Side-chain changes in a minibinder against an Alistipes phosphodiester glycosidase family protein

The site on this target, a phosphodiester glycosidase family protein from Alistipes, poses a mixed chemical problem. It consists almost entirely of loops, in which a hydrophobic run of methionine, leucine and phenylalanine lies among arginines and lysines. A binder must accommodate both greasy and positively charged surface. Everything said here about structures and binding outcomes is computed, not measured.

Target sequence: MRLKSLIRIVLLLLCFSGGVSAQSPADSAALANASWRTVYDADGMTVRKLSIRLFDSDQQISCIEIAPEKYRLAVIQDSLRTKTSRIGKQSGGVAAINGGFFKTRTKQAVAMGFIKTGGYRPAQIGAETGVAVAVDTAGVLRLIDWSLAMEQADAPHRDRYPDVMVTGPMLLRGGRSLIPWDSTAPRHPRSCVGTKADGTVLLMVVDGRQSRAAGMALCELAYAARLMGAADAINLDGGGSSTLWTKGQGIVNAPSDRMLFFRSERPVCNAIVVKRK

Starting binder sequence: MNFKGMTAKDFYELVVREVEKNPGAKTVPFLTRAEIEEVADFLEYHVPDPDFGLTEEEFEELREIFRRLAE

Computed backbone of the complex, before any changes:
Amino acid sequence: MRLKSLIRIVLLLLCFSGGVSAQSPADSAALANASWRTVYDADGMTVRKLSIRLFDSDQQISCIEIAPEKYRLAVIQDSLRTKTSRIGKQSGGVAAINGGFFKTRTKQAVAMGFIKTGGYRPAQIGAETGVAVAVDTAGVLRLIDWSLAMEQADAPHRDRYPDVMVTGPMLLRGGRSLIPWDSTAPRHPRSCVGTKADGTVLLMVVDGRQSRAAGMALCELAYAARLMGAADAINLDGGGSSTLWTKGQGIVNAPSDRMLFFRSERPVCNAIVVKRK
Amino acid sequence: MNFKGMTAKDFYELVVREVEKNPGAKTVPFLTRAEIEEVADFLEYHVPDPDFGLTEEEFEELREIFRRLAE
């Protein structure tokens, strides 16, 4: 190999390595040393809240961590758009987070992405992102590669996942962010679901559109989810939809929708619900 | 305007009264343009709900008023 060719290969490798986004070491240290407010910690479920300065902004983070051996998850969609808290209550859940994107200007629950619940009819055909939230027959939540072709052509795959909710983008895969860092990206209230290497499920909501809650860009959300210990994570619907609920504590975040000073939880098309086994 | 303590029903009645005074207007004396757009957006993302405190008819009327105001 000629010296010029070796130098070119090394420079290309350095350029690819140099593409790693640089976040402030202060942000990583701030989150690592954060003083979380523990709201609930029992029975393999923790509910924690954090007020913190990250990304040169005020942030309000709420999260639920769930031991998978004690709980089952489900994707639930009613015929009408329904508040996340109501979906959680009516399904007998102990916790819930808002689900995927949906069509506005109708009271009908119309998901933008493909949705299947209860392993059964009717599956709603919708947009594809290449990934999905899926729940297997044992109630284990997974973040999977997904396409309509796989759903139609592969009966074992189709039958393995009674619940499928297409959403996105994927935020983390194997602990690595899939979202390029962009300091100009818009901040919004955000929701995501993640899984840790030990199988712990992370439900995380970031408040926004409030004086002490700037919200996050998707790259910031991926960074925060990684620092929370998620190996894999996927984006859910955000903005006014972002709602985290528990049976014992009610809504644990501050949903952003308001009509002047009248705040109200947004009715959504579906939610991820946590139930006791 | 200070909306503290105002219910959704109080707001609805205030808006209807002001719209009746000047049916063709694109403004309401107690709302800025930004507030009109915020209310219009809220009403597009929400549905009639007992917790909101309006009947379905009142909610839909309010939505239509703000669609027009926000044009």

The 71-residue binder meets the target mainly through helix 2 and the following loop. Below, residues numbered up to 71 are the binder's, and higher numbers are the target's. Each mutant is made from, and compared with, the parent sequence, meaning the best design so far.

F3Y changes a residue in the binder's N-terminal loop that rests against target L260 and F261. It likely makes the binder neither tighter nor looser. Y3 keeps the same partners, suggesting that the ring makes the contact and the hydroxyl adds little. The parent sequence is retained.

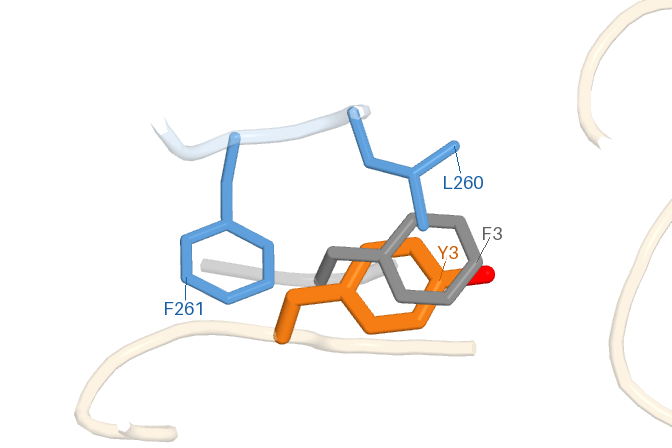
F3Y beside target L260 and F261, with the old side chain gray, the new one orange and target residues blue. Throughout, dashed lines are the polar contacts of just the one model drawn; a bond that most other predictions lack is treated as absent in the text.

E35Y/F42Y alters helix 2, where E35 touches target L260 and F42 lies across D257, R258, M259 and S264. In this mutant, the predicted hold on the target is far weaker. No reliable binding arrangement emerges, and the pair is dropped. Added bulk at either position could be responsible.

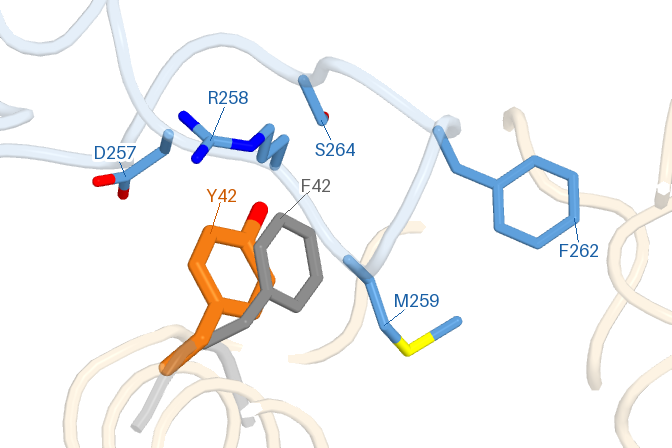
F42Y laid onto the earlier design's pose, with target D257, R258, M259, F262 and S264.

F3Y/L62F combines the tyrosine beside target L260 and F261 with a change at L62, a helix 3 residue lacking any steady target contact. This mutant is predicted to perform better and becomes the parent sequence. Y3 keeps its partners, while F62 reaches target M259 and binder F52 leaves it. Since F3Y alone is neutral, the gain probably comes from the larger ring at position 62 covering the methionine.

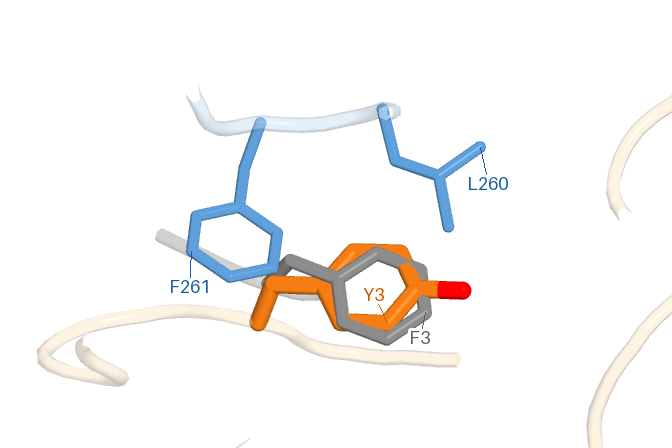
F3Y with target L260 and F261.

E44Q removes the charge from a helix 2 glutamate that forms a salt bridge with target R105. The change likely makes a far looser binder and is not kept. Q44 still hydrogen-bonds to R105, but a neutral amide appears to be a poor substitute for the ion pair. Elsewhere, binder M6 and F11 lose target F261 and F42 loses F262, while F52 gains S264.

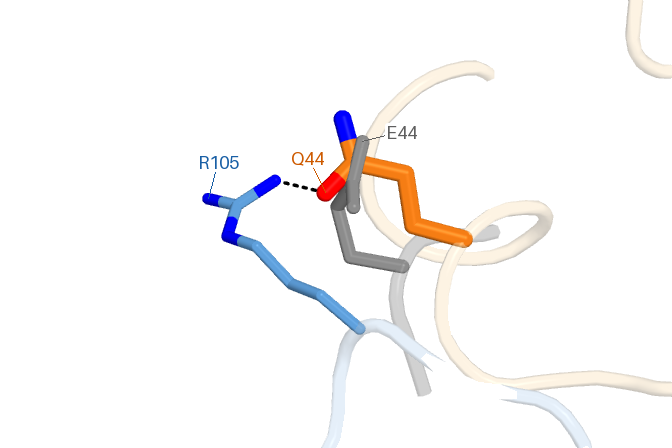
E44Q with target R105.

L31F/F52Y changes two loop residues: L31 grazes target L260, and F52 now sits against F262. The binder's modelled hold is much weaker, so the parent sequence stands. The mutant cannot be placed with confidence, leaving no contacts to explain the loss.

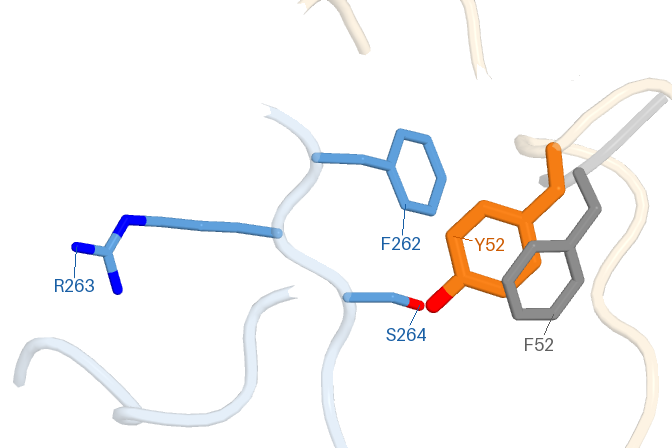
F52Y laid onto the earlier design's pose, with target F262, R263 and S264.

F42W/Y45V enlarges one helix 2 residue and shrinks another. F42 covers target D257, R258, M259, F262 and S264, while Y45 leans on T104 and R266 and hydrogen-bonds through its backbone to R81. In the prediction, this mutant performs far worse and is discarded. Its placement is uncertain. Tryptophan may be too large for the space, but its effect cannot be separated from the valine's.

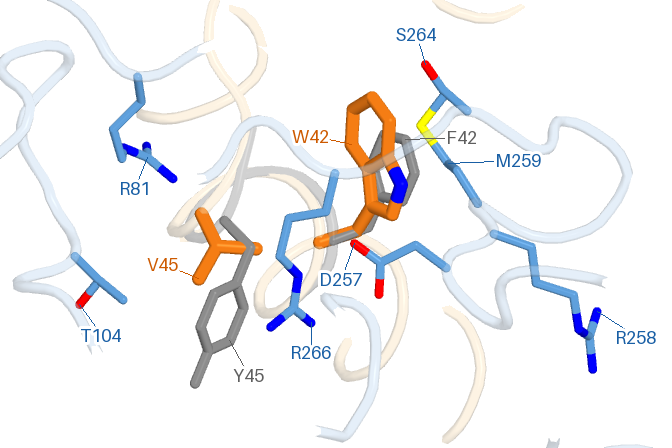
F42W/Y45V laid onto the earlier design's pose, with target residues including R81, T104, M259 and R266.

A8S/H46R changes A8, which touches target F262 from helix 1, and loop residue H46, which hydrogen-bonds to D257 and nestles against S264, R266 and P267. The pair likely loosens binding and is not carried forward. S8 still touches F262. R46 forms a salt bridge with D257 and keeps P267, but brings its positive charge close to target R266. The binder shifts, with M6 and F11 losing F261 and F42 losing D257, while K4, F11 and Y45 gain F261, F262 and R105, respectively. Charge repulsion may contribute, although the serine is not ruled out.

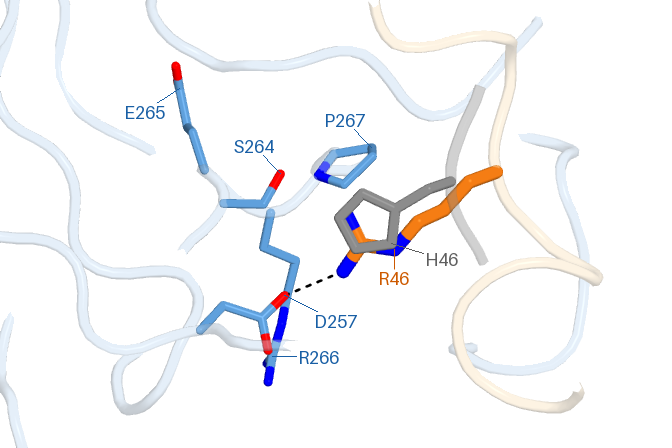
H46R with the old binder laid onto the new pose, showing target D257, S264, E265, R266 and P267.

F42M/E56D replaces the ring lying over target M259 and its neighbours, and shortens the helix 3 glutamate paired with target K107. The computed hold is far weaker, and neither change is kept. No dependable complex is obtained. Loss of the flat ring and the acid's shorter reach are both plausible causes.

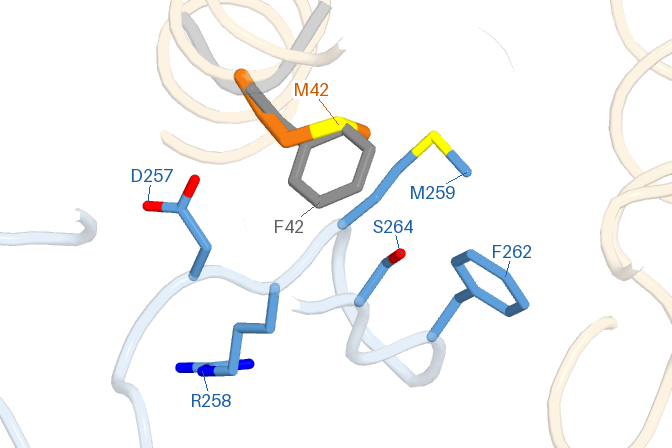
F42M laid onto the earlier design's pose, with target D257, R258, M259, F262 and S264.

Y45F removes the hydroxyl from the tyrosine beside target T104 and R266. The mutant is predicted to perform far worse than the parent sequence, which stays. It has no well-defined position on the target. The earlier contacts do not explain this, since the hydrogen bond to R81 uses the binder's backbone.

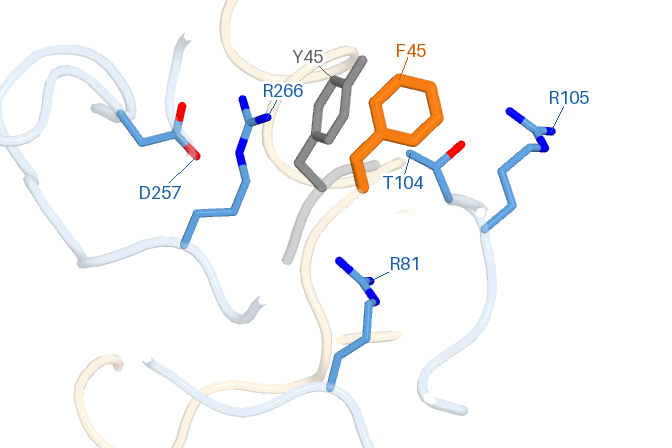
Y45F laid onto the earlier design's pose, with target R81, T104, R105, D257 and R266.

Y3I/H46K replaces the ring against target L260 and F261 and the histidine bonded to D257. Together the changes likely make a much looser binder, and they are dropped. The complex is too uncertain to interpret, though lysine, like arginine, could be repelled by target R266, and isoleucine may cover the hydrophobic residues less well.

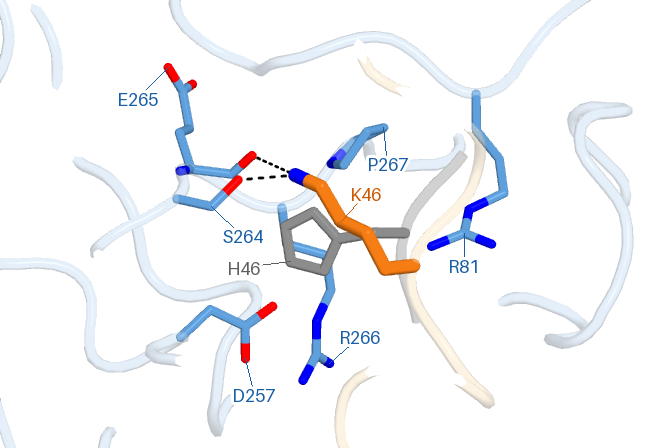
H46K with target R81, D257, S264, E265, R266 and P267.

Y3Q/F42L removes two aromatic rings, one on target L260 and F261 and the other spanning D257 to M259, F262 and S264. The expected hold is far weaker, and the parent sequence is retained. No convincing pose is found, perhaps because less of the target's hydrophobic run can be buried.

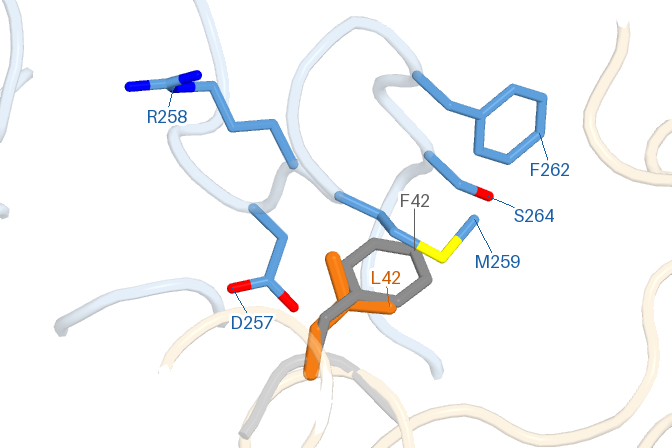
F42L laid onto the earlier design's pose, with target D257, R258, M259, F262 and S264.

Y45I puts a branched aliphatic side chain in place of the tyrosine on target T104 and R266. This mutant is computed to perform better and becomes the parent sequence. I45 keeps both contacts and the backbone hydrogen bond to R81, so neither ring nor hydroxyl appears essential. Its compact shape may fit better, but the contacts do not show why isoleucine and phenylalanine differ so sharply.

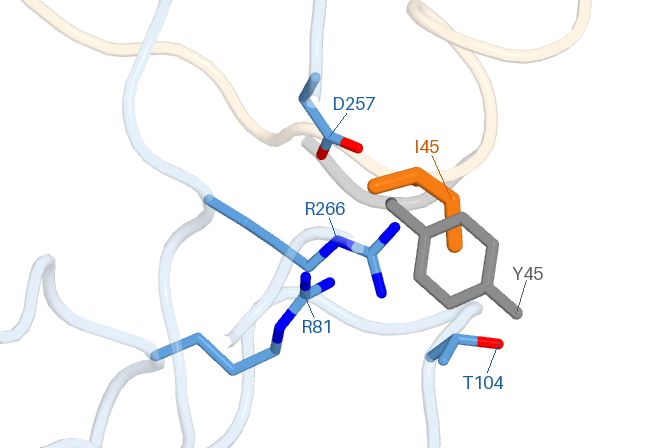
Y45I with target R81, T104, D257 and R266.

I45G/F52K strips away that side chain from target T104 and R266 and puts a charge in place of the ring touching F262. Binding likely becomes far looser, and the pair is discarded. The binder has no reliable placement. Glycine may destabilize the end of helix 2, and lysine seems ill suited to a hydrophobic contact on a basic surface.

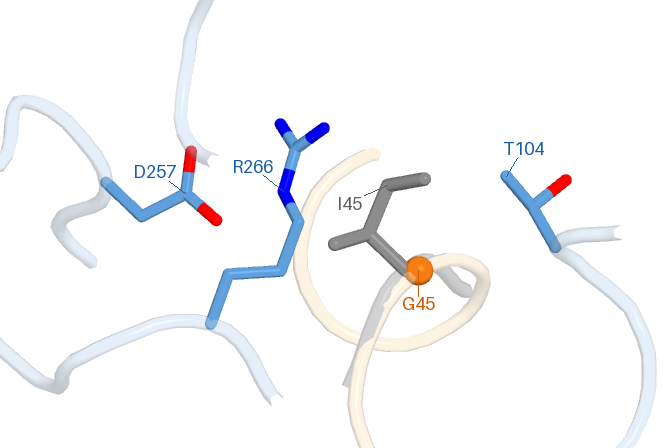
I45G laid onto the earlier design's pose, with target T104, D257 and R266.

L43F enlarges a helix 2 leucine in contact with target M259. The predicted hold is weaker, so leucine stays. F43 still touches M259 and gains no partner, and it may crowd a space already lined by binder V39, F42 and F62.

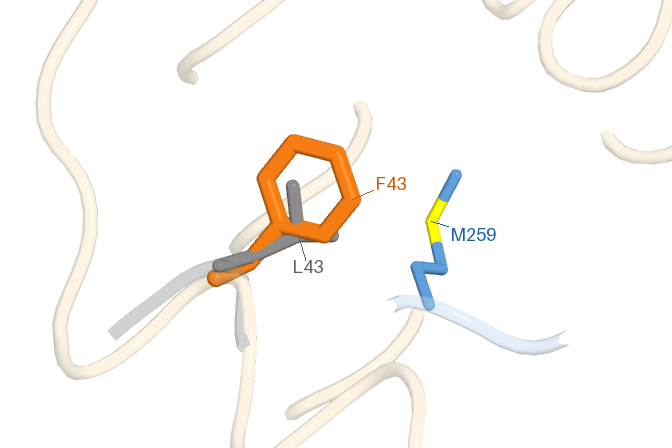
L43F with target M259.

E35M/E38N replaces two helix 2 glutamates that lie against target L260, with E38 also hydrogen-bonding to its backbone. The mutant performs far worse in the prediction and is set aside. Its binding mode is unresolved. Asparagine may be too short to preserve the hydrogen bond, and losing two negative charges could reduce attraction to this basic site.

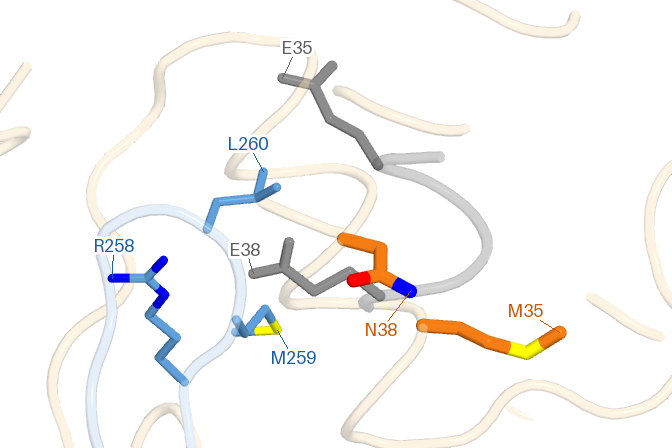
E35M/E38N laid onto the earlier design's pose, with target R258, M259 and L260.

V39F/F42Q enlarges the helix 2 valine on target M259 and L260 and swaps the neighbouring ring, also on M259, for a polar amide. The result is likely a far looser binder, and the parent sequence stands. Without a trustworthy structure, crowding at position 39 cannot be distinguished from lost packing at position 42.

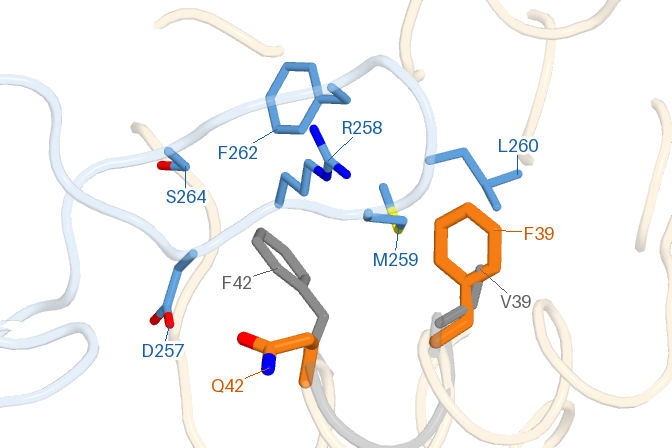
V39F/F42Q laid onto the earlier design's pose, with target D257, R258, M259, L260, F262 and S264.

K4E/A8L reverses the charge of a loop residue with no persistent target contact and enlarges the helix 1 alanine beside target F262. The modelled hold is stronger, and both changes are kept. L8 reaches M259 as well as F262, and binder E38 also gains M259, while E4 still makes no steady contact. Fuller hydrophobic packing and longer-range attraction to the basic site could both contribute, as neither change is tested alone.

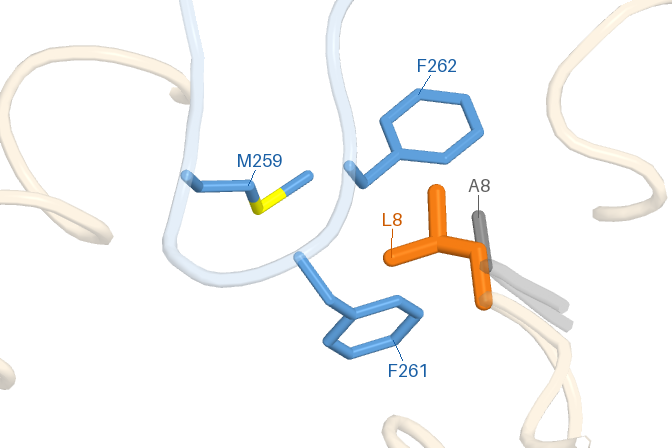
A8L with target M259, F261 and F262.

The best design overall is F3Y/K4E/A8L/Y45I/L62F, which has a confidently modelled interface and is predicted to bind far better than the starting design.

Final binder sequence: MNYEGMTLKDFYELVVREVEKNPGAKTVPFLTRAEIEEVADFLEIHVPDPDFGLTEEEFEEFREIFRRLAE

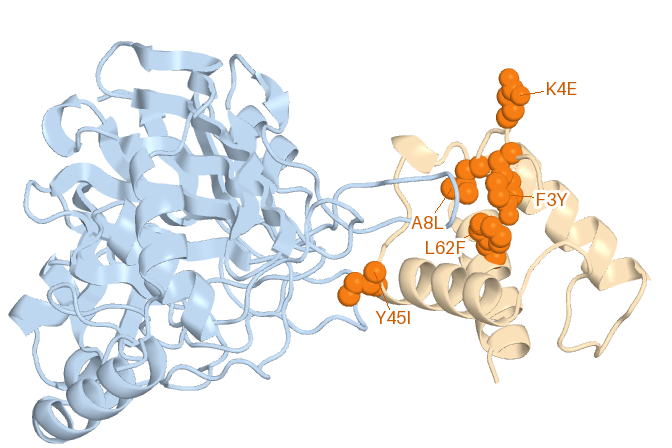
The whole final complex, with the target pale blue, the binder pale orange and side chains that differ from the start as orange spheres.

The predictions favor a fitted hydrophobic surface around target M259 to F262, built from binder Y3, M6, L8, F11, V39, F42, L43, F52 and F62. Position 3 accepts phenylalanine or tyrosine. Larger nonpolar side chains accompany gains at positions 8 and 62, whereas position 43 prefers leucine to phenylalanine. F42 is best retained, since every mutant replacing it fares far worse, though each also carries a second change.

Around this core, the predictions favor acids facing the target's bases, most clearly E44 against R105. The model also pairs D49 and D51 with K83 and R86, and E56 with K107, while E38 and H46 hydrogen-bond to the L260 backbone and D257, respectively. Isoleucine is the best residue tried at position 45, against T104 and R266. Changes to avoid are neutralizing E44 and placing phenylalanine at 43 or 45. On the weaker evidence of paired changes, so are long cationic side chains at 46 and the joint loss of E35 and E38.